Side-chain replacements in an antibody Fv against a bacterial deaminase

The target was a 2-iminobutanoate/2-iminopropanoate deaminase from Eubacteriales: MEFKKEKVYTPLAATPTHNVSQAIKYGNLVFVSGMVGEDENEVLKEGLEAQCEQAFINMKNVLEAAGSSLEKVLFCQIFIAKREDRAIANEVWDRFFLNMDVGPARYTVVAPTVAEPYLFEITCVAGV

The starting Fv paired a heavy-chain (HC) and a light-chain (LC) variable domain: VH: QITLKESGPTLVKPTQTLTLTCTVSGFSVSDYTIHWIRQPPGKALEWLGVIFGSGKTKYNAAFMSRLTITKDNSKNQVVLTMNNMDPVDTATYYCARINADTNSYDYWGQGTLVTVSS VL: DIQMTQSPSSLSASVGDRVTITCKASQDIFFHFAWYQQKPGKAPKLLIYDATSRHTGVPDRFSGSGYGTDFTFTISSLQPEDIATYFCQQGWRLPVTFGQGTKLEIK

Here is the predicted structure of the unmutated complex.
């Protein structure tokens, strides 16, 4: 069986400005773009914890628009601007997966983000 | 149709062990997470603990020394065992299914009142 | 543990009135918050999840708002069948904790 790329879009997350989709659905898999701490009005949340929380909300909203959910996340990549911020990022992670029996696989790295006010970014692959 | 139903004794003497069974229909307990919650008469709900589809458990620290949650996947049942019952443990006991995406309880059993008295 | 404090503990209102109940969390829980209705002798019924989203089948006269520590539940036009106890729940940390409830009566 041959699948085709399907664009995923929701007004509940920031709209990409370039030829980038919020997510791509291919067969029973969803590939979600990097989510940062900006809400659907492109307002960046203040502070690391709030940015982490909003990034997860954006990812959740995009997954749901694709017919997926946080429970169906298989793999995440997490980018944190500063090493010392890992503890707070993990606390937010633990709360979003609080009642998940099996959490996703995760890759975490400390790296400069695309712009200085961005403290956290997350991307994932999920089932449908 | 999704249902949960608690069953077991309604009267227990102090120091005895309470065993309650949550019988589930409409979904498999091997795939979903079940919580136990109780409500003393006229008081707030109290969370007791959780059992995941895998069988992993977590308990409220206030009860963990005398609380065990188990399940039987073939019977689609979850079992609460609470040792050393005391009159303050008199409550309506509920099993409920959590929605893991929202951390809210979308399905509840009808509840069973357990009275602990001499 | 996160404490959930509701206000008021009871209230009476007339049919058609706007009713407001508040709940305060002892620490930031963002939107990880739910409201329930419980009628005497019955199990709780989920009304609002994620602080603002109505659960399936819940009439649109029920609404929730708030973020962080302060949350509000509103019935826009009270109906006779809305006599119940309403309570809040946080879903941010274990143990799950609940408000003490607000008993709503019709005058």
């Amino acid at each position: 069986m041959e699948f085709k790329k399907e664009k995923v879009y929701t007004p509940l997350a920031a709209t990409p400005t370039h030829n980038v989709s919020q997510a791509i659905k291919y067969g029973n898999l969803v590939f979600v773009s990097g989510m940062v701490g900006e809400d659907e009005n492109e307002v960046l949340k203040e502070g690391l914890e709030a940015q982490c929380e909003q990034a997860f909300i954006n990812m959740k909203n995009v997954l749901e628009a694709a017919g997926s959910s946080l429970e169906k996340v298989l793999f995440c990549q997490i980018f944190i601007a500063k090493r010392e911020d890992r503890a707070i990022a993990n606390e937010v992670w633990d709360r979003f997966f609080l009642n998940m029996d099996v959490g996703p696989a995760r890759y975490t790295v400390v790296a400069p983000t695309v712009a200085e006010p961005y403290l956290f970014e997350i991307t994932c692959v999920a089932g449908v | 149709q999704i249902t949960l139903k608690e069953s077991g004794p309604t009267l227990v003497k102090p120091t005895q062990t309470l065993t309650l069974t949550c019988t589930v229909s409409g979904f498999s307990v091997s795939d979903y997470t079940i919580h136990w919650i109780r409500q003393p008469p006229g008081k707030a709900l109290e969370w007791l603990g959780v059992i995941f589809g895998s069988g992993k458990t977590k308990y409220n620290a206030a009860f963990m020394s005398r609380l065990t949650i188990t399940k039987d996947n073939s019977k689609n049942q979850v079992v609460l065992t609470m040792n050393n019952m005391d009159p303050v443990d008199t409550a309506t006991y509920y099993c409920a299914r959590i929605n893991a995406d929202t951390n809210s309880y979308d399905y509840w059993g009808q509840g069973t009142l357990v009275t602990v008295s001499s | 543990d996160i404490q959930m404090t509701q206000s008021p503990s009871s209230l009476s209102a007339s049919v058609g009135d706007r009713v407001t109940i508040t709940c305060k969390a002892s620490q930031d829980i963002f939107f990880h918050f739910a409201w329930y209705q419980q009628k005497p002798g019955k199990a709780p019924k989920l009304l609002i999840y994620d602080a603002t989203s109505r659960h399936t089948g819940v009439p649109d006269r029920f609404s929730g708002s708030g973020y962080g520590t302060d949350f509000t539940f509103t019935i826009s036009s009270l109906q006779p069948e809305d006599i119940a106890t309403y309570f809040c729940q946080q879903g941010w940390r274990l143990p799950v904790t609940f408000g003490q409830g607000t008993k709503l009566e019709i005058k």

The site combined helical target residues, including E49, E53, I57, K60, E71, R95 and F96, with a loop running from L98 to D101. The HC mainly engaged the loop, and the LC mainly the helices. Each chain is numbered sequentially, not by an antibody scheme. All structures and binding effects came from computation, and none was measured. Each variant was compared with the parent sequence, the best design up to that point.

Once HC K56T+D101Y was introduced, the predicted interaction weakened. HC K56 had hydrogen-bonded to the backbone of target D101. HC D101 had bonded to the backbone of target L70 and E71 and, through its own backbone, to target K60. The variant could not be placed reliably, and the effects of the two replacements could not be separated.

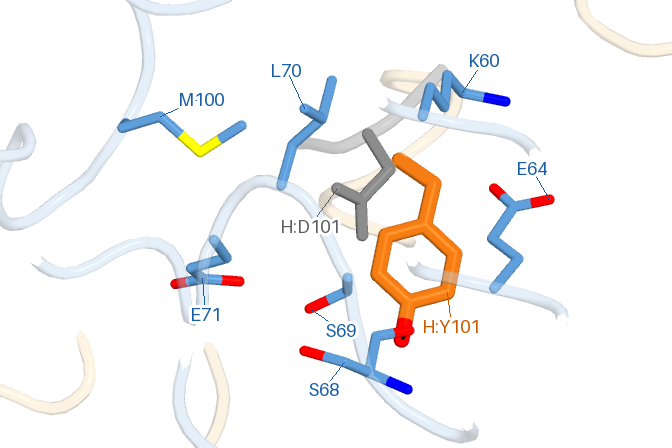
HC D101Y near target K60, L70 and E71, with the old side chain in gray, the new one in orange and target residues in blue. Throughout, dashed lines are the polar contacts of just the one model drawn; some don't hold up in repeat predictions, and the text doesn't count them.

What HC D101L did was reduce predicted binding. Leucine cannot accept hydrogen bonds through its side chain, so losing the aspartate's bonds to the target backbone was a plausible cause, although the bound geometry was uncertain.

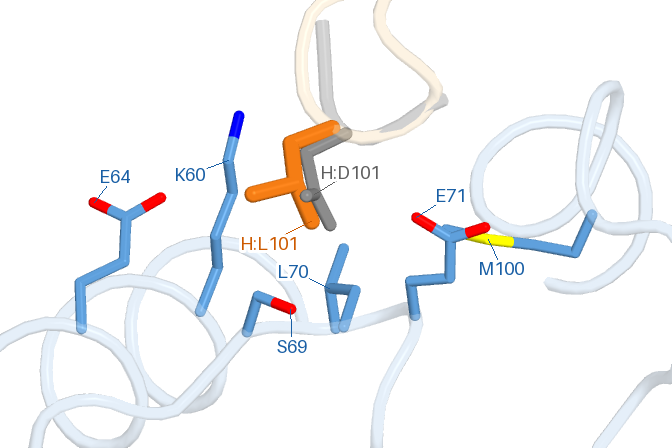
HC D101L, overlaid on the parent's pose, near target K60, L70 and E71.

Against the parent sequence, HC A100P+LC F30L was predicted to be the weaker binder. HC A100 had rested against target N99 and M100, and LC F30 against target E49 and E53. Proline may have distorted the binder loop, or leucine covered less surface, but no dependable complex emerged to distinguish these explanations.

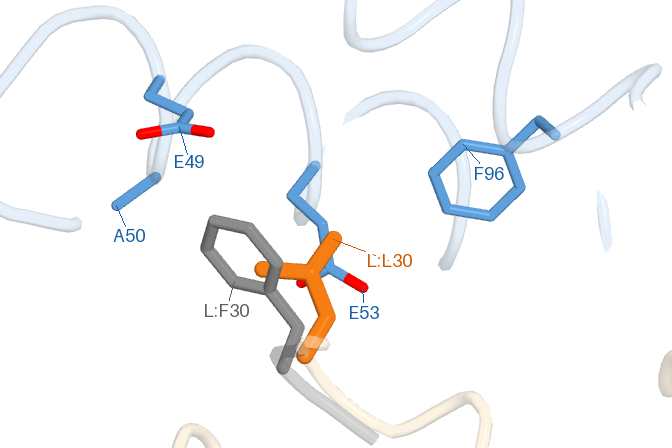
LC F30L, overlaid on the parent's pose, near target E49, A50 and E53.

HC H35Y carried a predicted loss of affinity. The histidine had hydrogen-bonded to target N99, which was also surrounded by HC F52, I98, A100 and N103. Tyrosine may have been too large for this space, though its position remained unresolved.

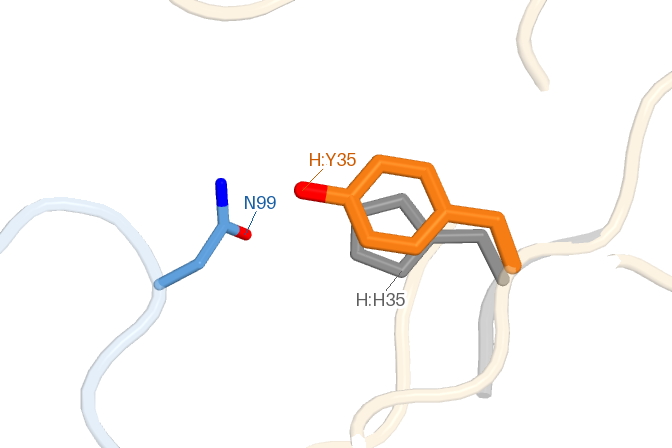
HC H35Y, overlaid on the parent's pose, beside target N99.

Once LC F31I was made, the modelled interaction was greatly strengthened. Phenylalanine had contacted target E53, I57 and F96, whereas isoleucine contacted only I57. The contacts alone did not explain the gain, but a compact, branched side chain may have fitted the helical surface better than a ring. This variant became the parent sequence.

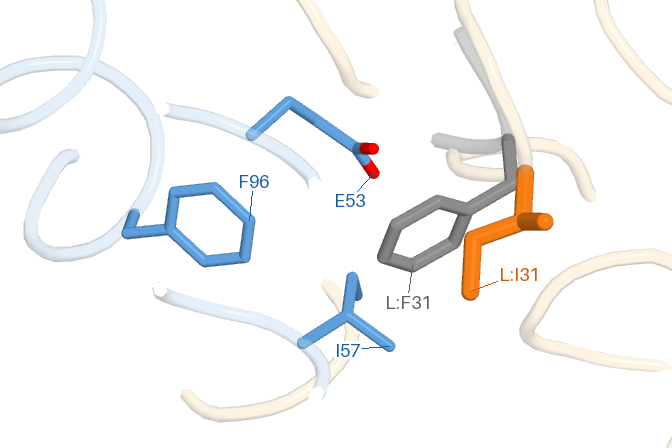
LC F31I beside target E53, I57 and F96.

The effect of HC S54N+LC R93K was to reduce predicted binding sharply. HC S54 had hydrogen-bonded to target D101 through both backbone and side chain. Asparagine only grazed that residue, and HC F52 and G53 lost their contacts with it. At LC 93, lysine kept a salt bridge to target E49, added one to E91 and left the like-charged R95. Those changes looked favorable, suggesting without proving that the HC replacement was responsible.

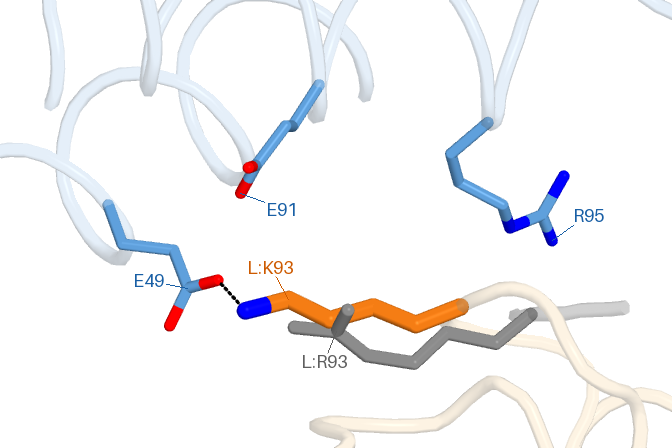
LC R93K among target E49, E91 and R95.

Relative to the parent sequence, HC D101K was expected to be a far weaker binder. The aspartate lay near target E71, so a positive charge might have seemed suitable. Lysine, however, cannot accept hydrogen bonds from the target backbone, and no reliable pose was found. As with tyrosine and leucine, the inference was that the aspartate's bonds outweighed any repulsion.

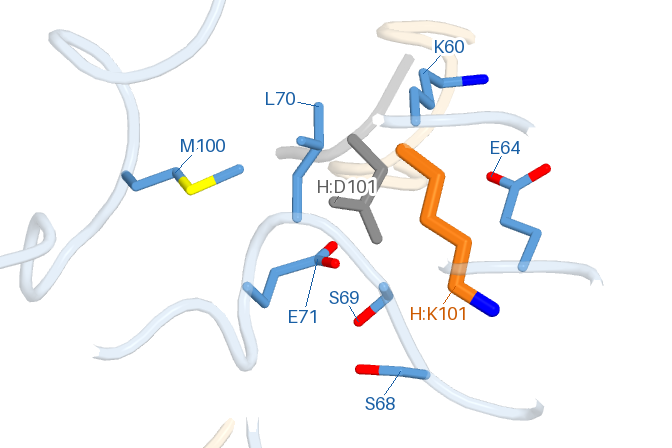
HC D101K near target K60, E64, L70 and E71.

HC N103H brought a large predicted loss of affinity. The asparagine had hydrogen-bonded to target N99. A bulkier, rigid ring probably could not reproduce the amide's geometry, although the modelled complex was too uncertain to show this.

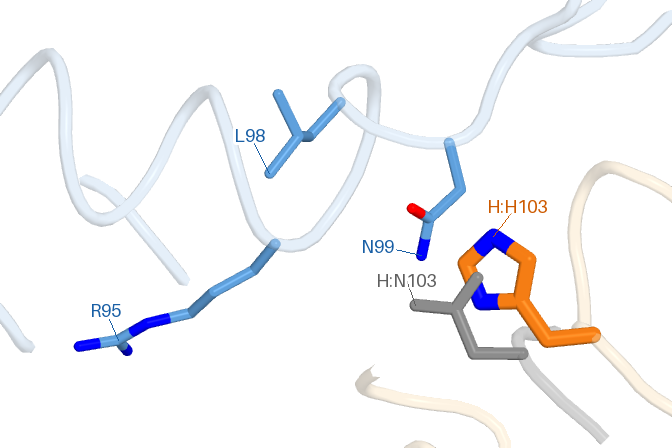
HC N103H beside target R95, L98 and N99.

Once HC H35N+LC H32K was introduced, the predicted interaction was severely undermined. HC H35 had bonded to target N99, while LC H32 had bonded to target E53 and lain against F96. Both new residues were polar, but neither offered histidine's flat ring. The variant had no well-defined pose, and the loss could not be assigned to either replacement.

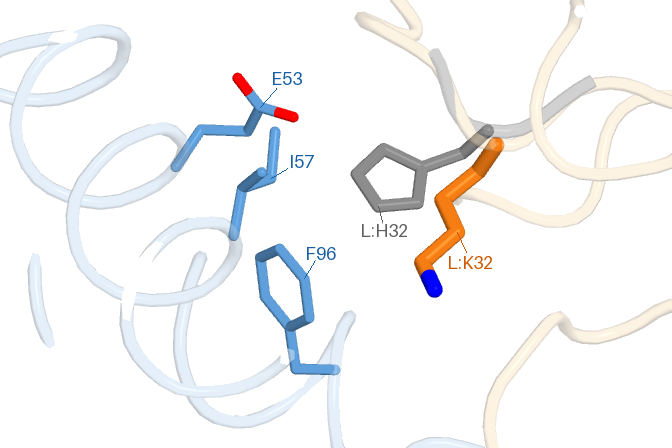
LC H32K near target E53, I57 and F96.

What LC D50S did was greatly reduce computed binding. The aspartate had formed a salt bridge with target K60, which the short, neutral serine scarcely reached. The charge pair therefore appeared to be an important anchor.

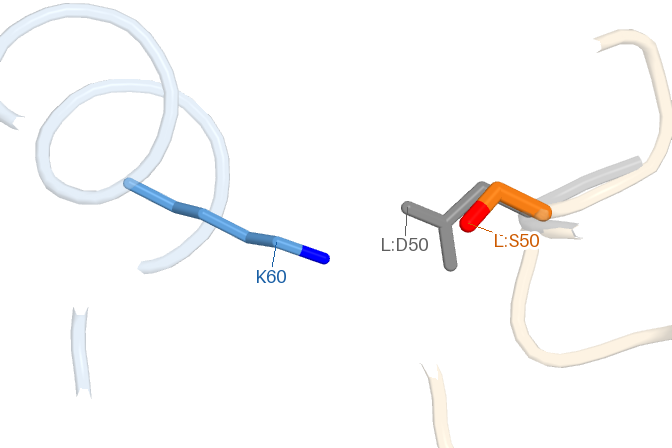
LC D50S opposite target K60.

Compared with the parent sequence, HC T33V+S54D was predicted to bind more weakly. Valine turned a hydrogen bond to the backbone of target N99 into simple packing. Aspartate at HC 54 lost the serine's bonds to target D101, plausibly through charge repulsion, and HC F52 shifted from target M100 and D101 toward L98. The same shift had accompanied HC S54N, again casting suspicion on position 54.

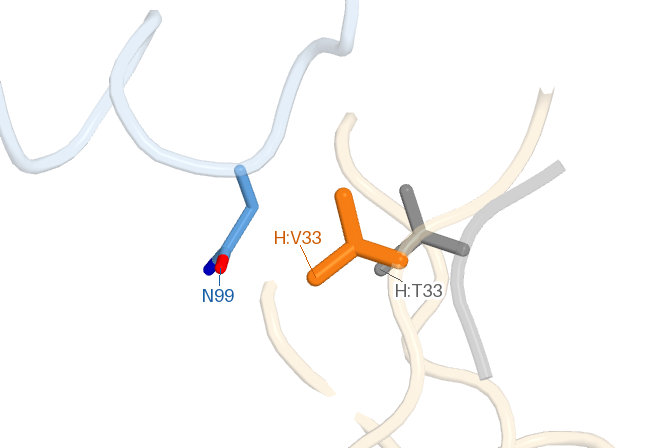
HC T33V beside target N99.

HC T33N+LC R93E gave a predicted gain in affinity. Asparagine preserved the hydrogen bond to the backbone of target N99. Glutamate gave up the arginine's salt bridge to target E49 but formed one with target R95, previously a like-charged neighbor. This charge reversal may have helped, although it was not tested alone. Both replacements entered the parent sequence.

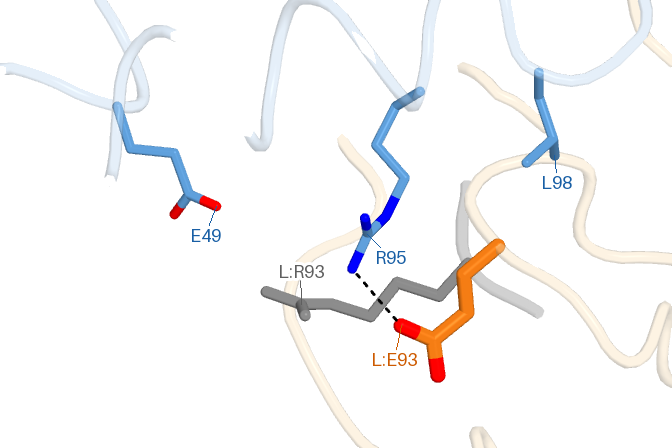
LC R93E near target E49, R95 and L98.

Once HC G53R was made, the modelled interaction weakened. Arginine formed a salt bridge with target E71, but the glycine's backbone hydrogen bond to target D101 disappeared. The new charge pair apparently did not compensate for a poorer fit against the target loop.

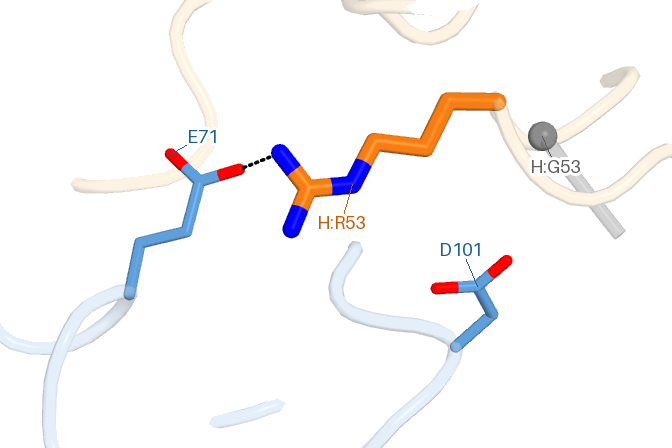
HC G53R with target E71 and D101.

The effect of HC N33V+LC W92A was to boost predicted binding. Valine lost the bond to the backbone of target N99. The tryptophan had contacted target E53, R95 and F96, with a backbone hydrogen bond to R95, whereas alanine simply rested against R95. LC E93 also lost its salt bridge. In exchange, HC N103 gained a hydrogen bond to the backbone of target R95 and contact with L98, and LC F30 reached R95. Removing the large ring may have let these neighbors settle closer, though neither replacement was isolated. Both were carried forward.

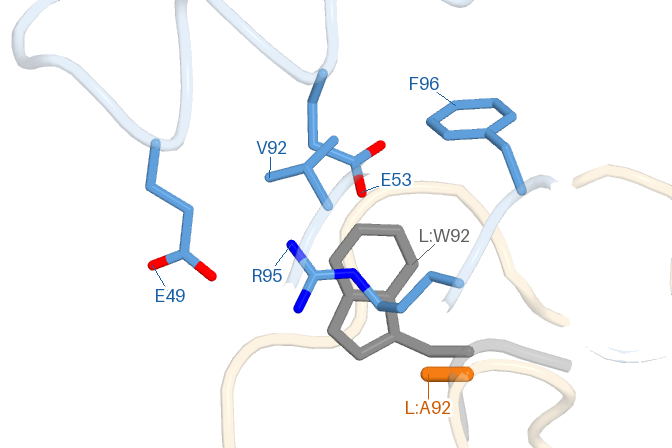
LC W92A near target E53, V92, R95 and F96.

Against the parent sequence, HC A100F was predicted to be a much weaker binder. Phenylalanine kept the alanine's contacts with target N99 and M100 and added E71, while HC D101 gained contacts with target S69 and L70 and approached the like-charged E64. Crowding or repulsion may have outweighed the added packing.

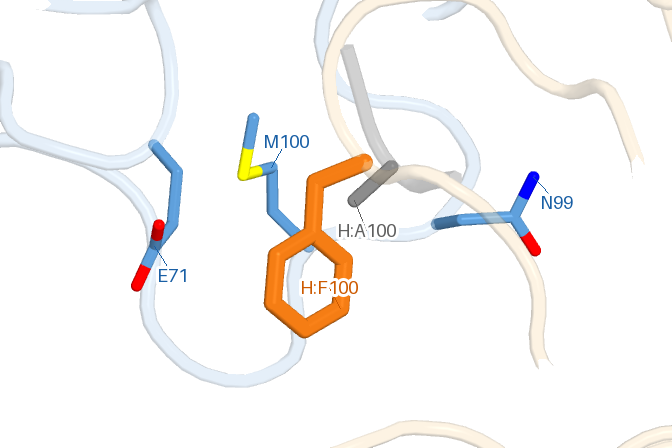
HC A100F beside target E71, N99 and M100.

The best design, predicted to bind far better than the start, combined HC T33V with LC F31I+W92A+R93E: VH: QITLKESGPTLVKPTQTLTLTCTVSGFSVSDYVIHWIRQPPGKALEWLGVIFGSGKTKYNAAFMSRLTITKDNSKNQVVLTMNNMDPVDTATYYCARINADTNSYDYWGQGTLVTVSS VL: DIQMTQSPSSLSASVGDRVTITCKASQDIFIHFAWYQQKPGKAPKLLIYDATSRHTGVPDRFSGSGYGTDFTFTISSLQPEDIATYFCQQGAELPVTFGQGTKLEIK

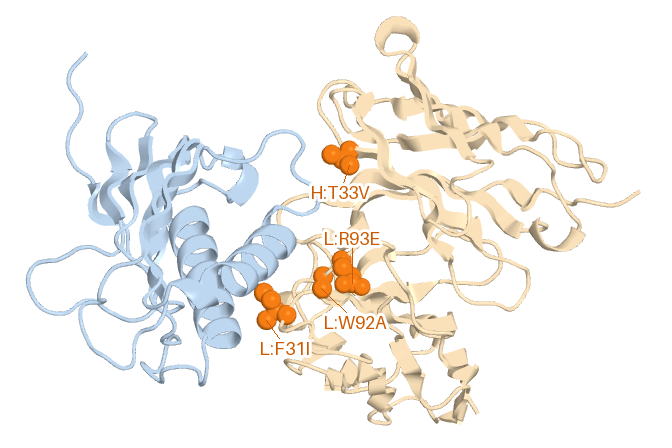
The final complex, with the target in pale blue, the binder in pale orange and side chains that differ from the start as orange spheres.

At the target loop, the predictions favored compact polar side chains, HC H35 and N103, bonded to target N99, with nonpolar support from HC F52, I98 and a small A100. HC G53 and S54 held target D101, and LC L94 covered target L98. At the helices, they favored aspartate at both HC 101, for the backbone of target L70 and E71, and LC 50, for target K60. The rings of LC F30 and H32 met target E53, and the branched LC I31 met target I57.

A small LC 92, an acidic LC 93 and valine at HC 33 were compatible with better predicted binding, though only tested in pairs. The predictions disfavored removing either anchoring aspartate or adding bulk at HC 35, 53, 100 or 103, and probably 54, even when the larger side chain made new contacts.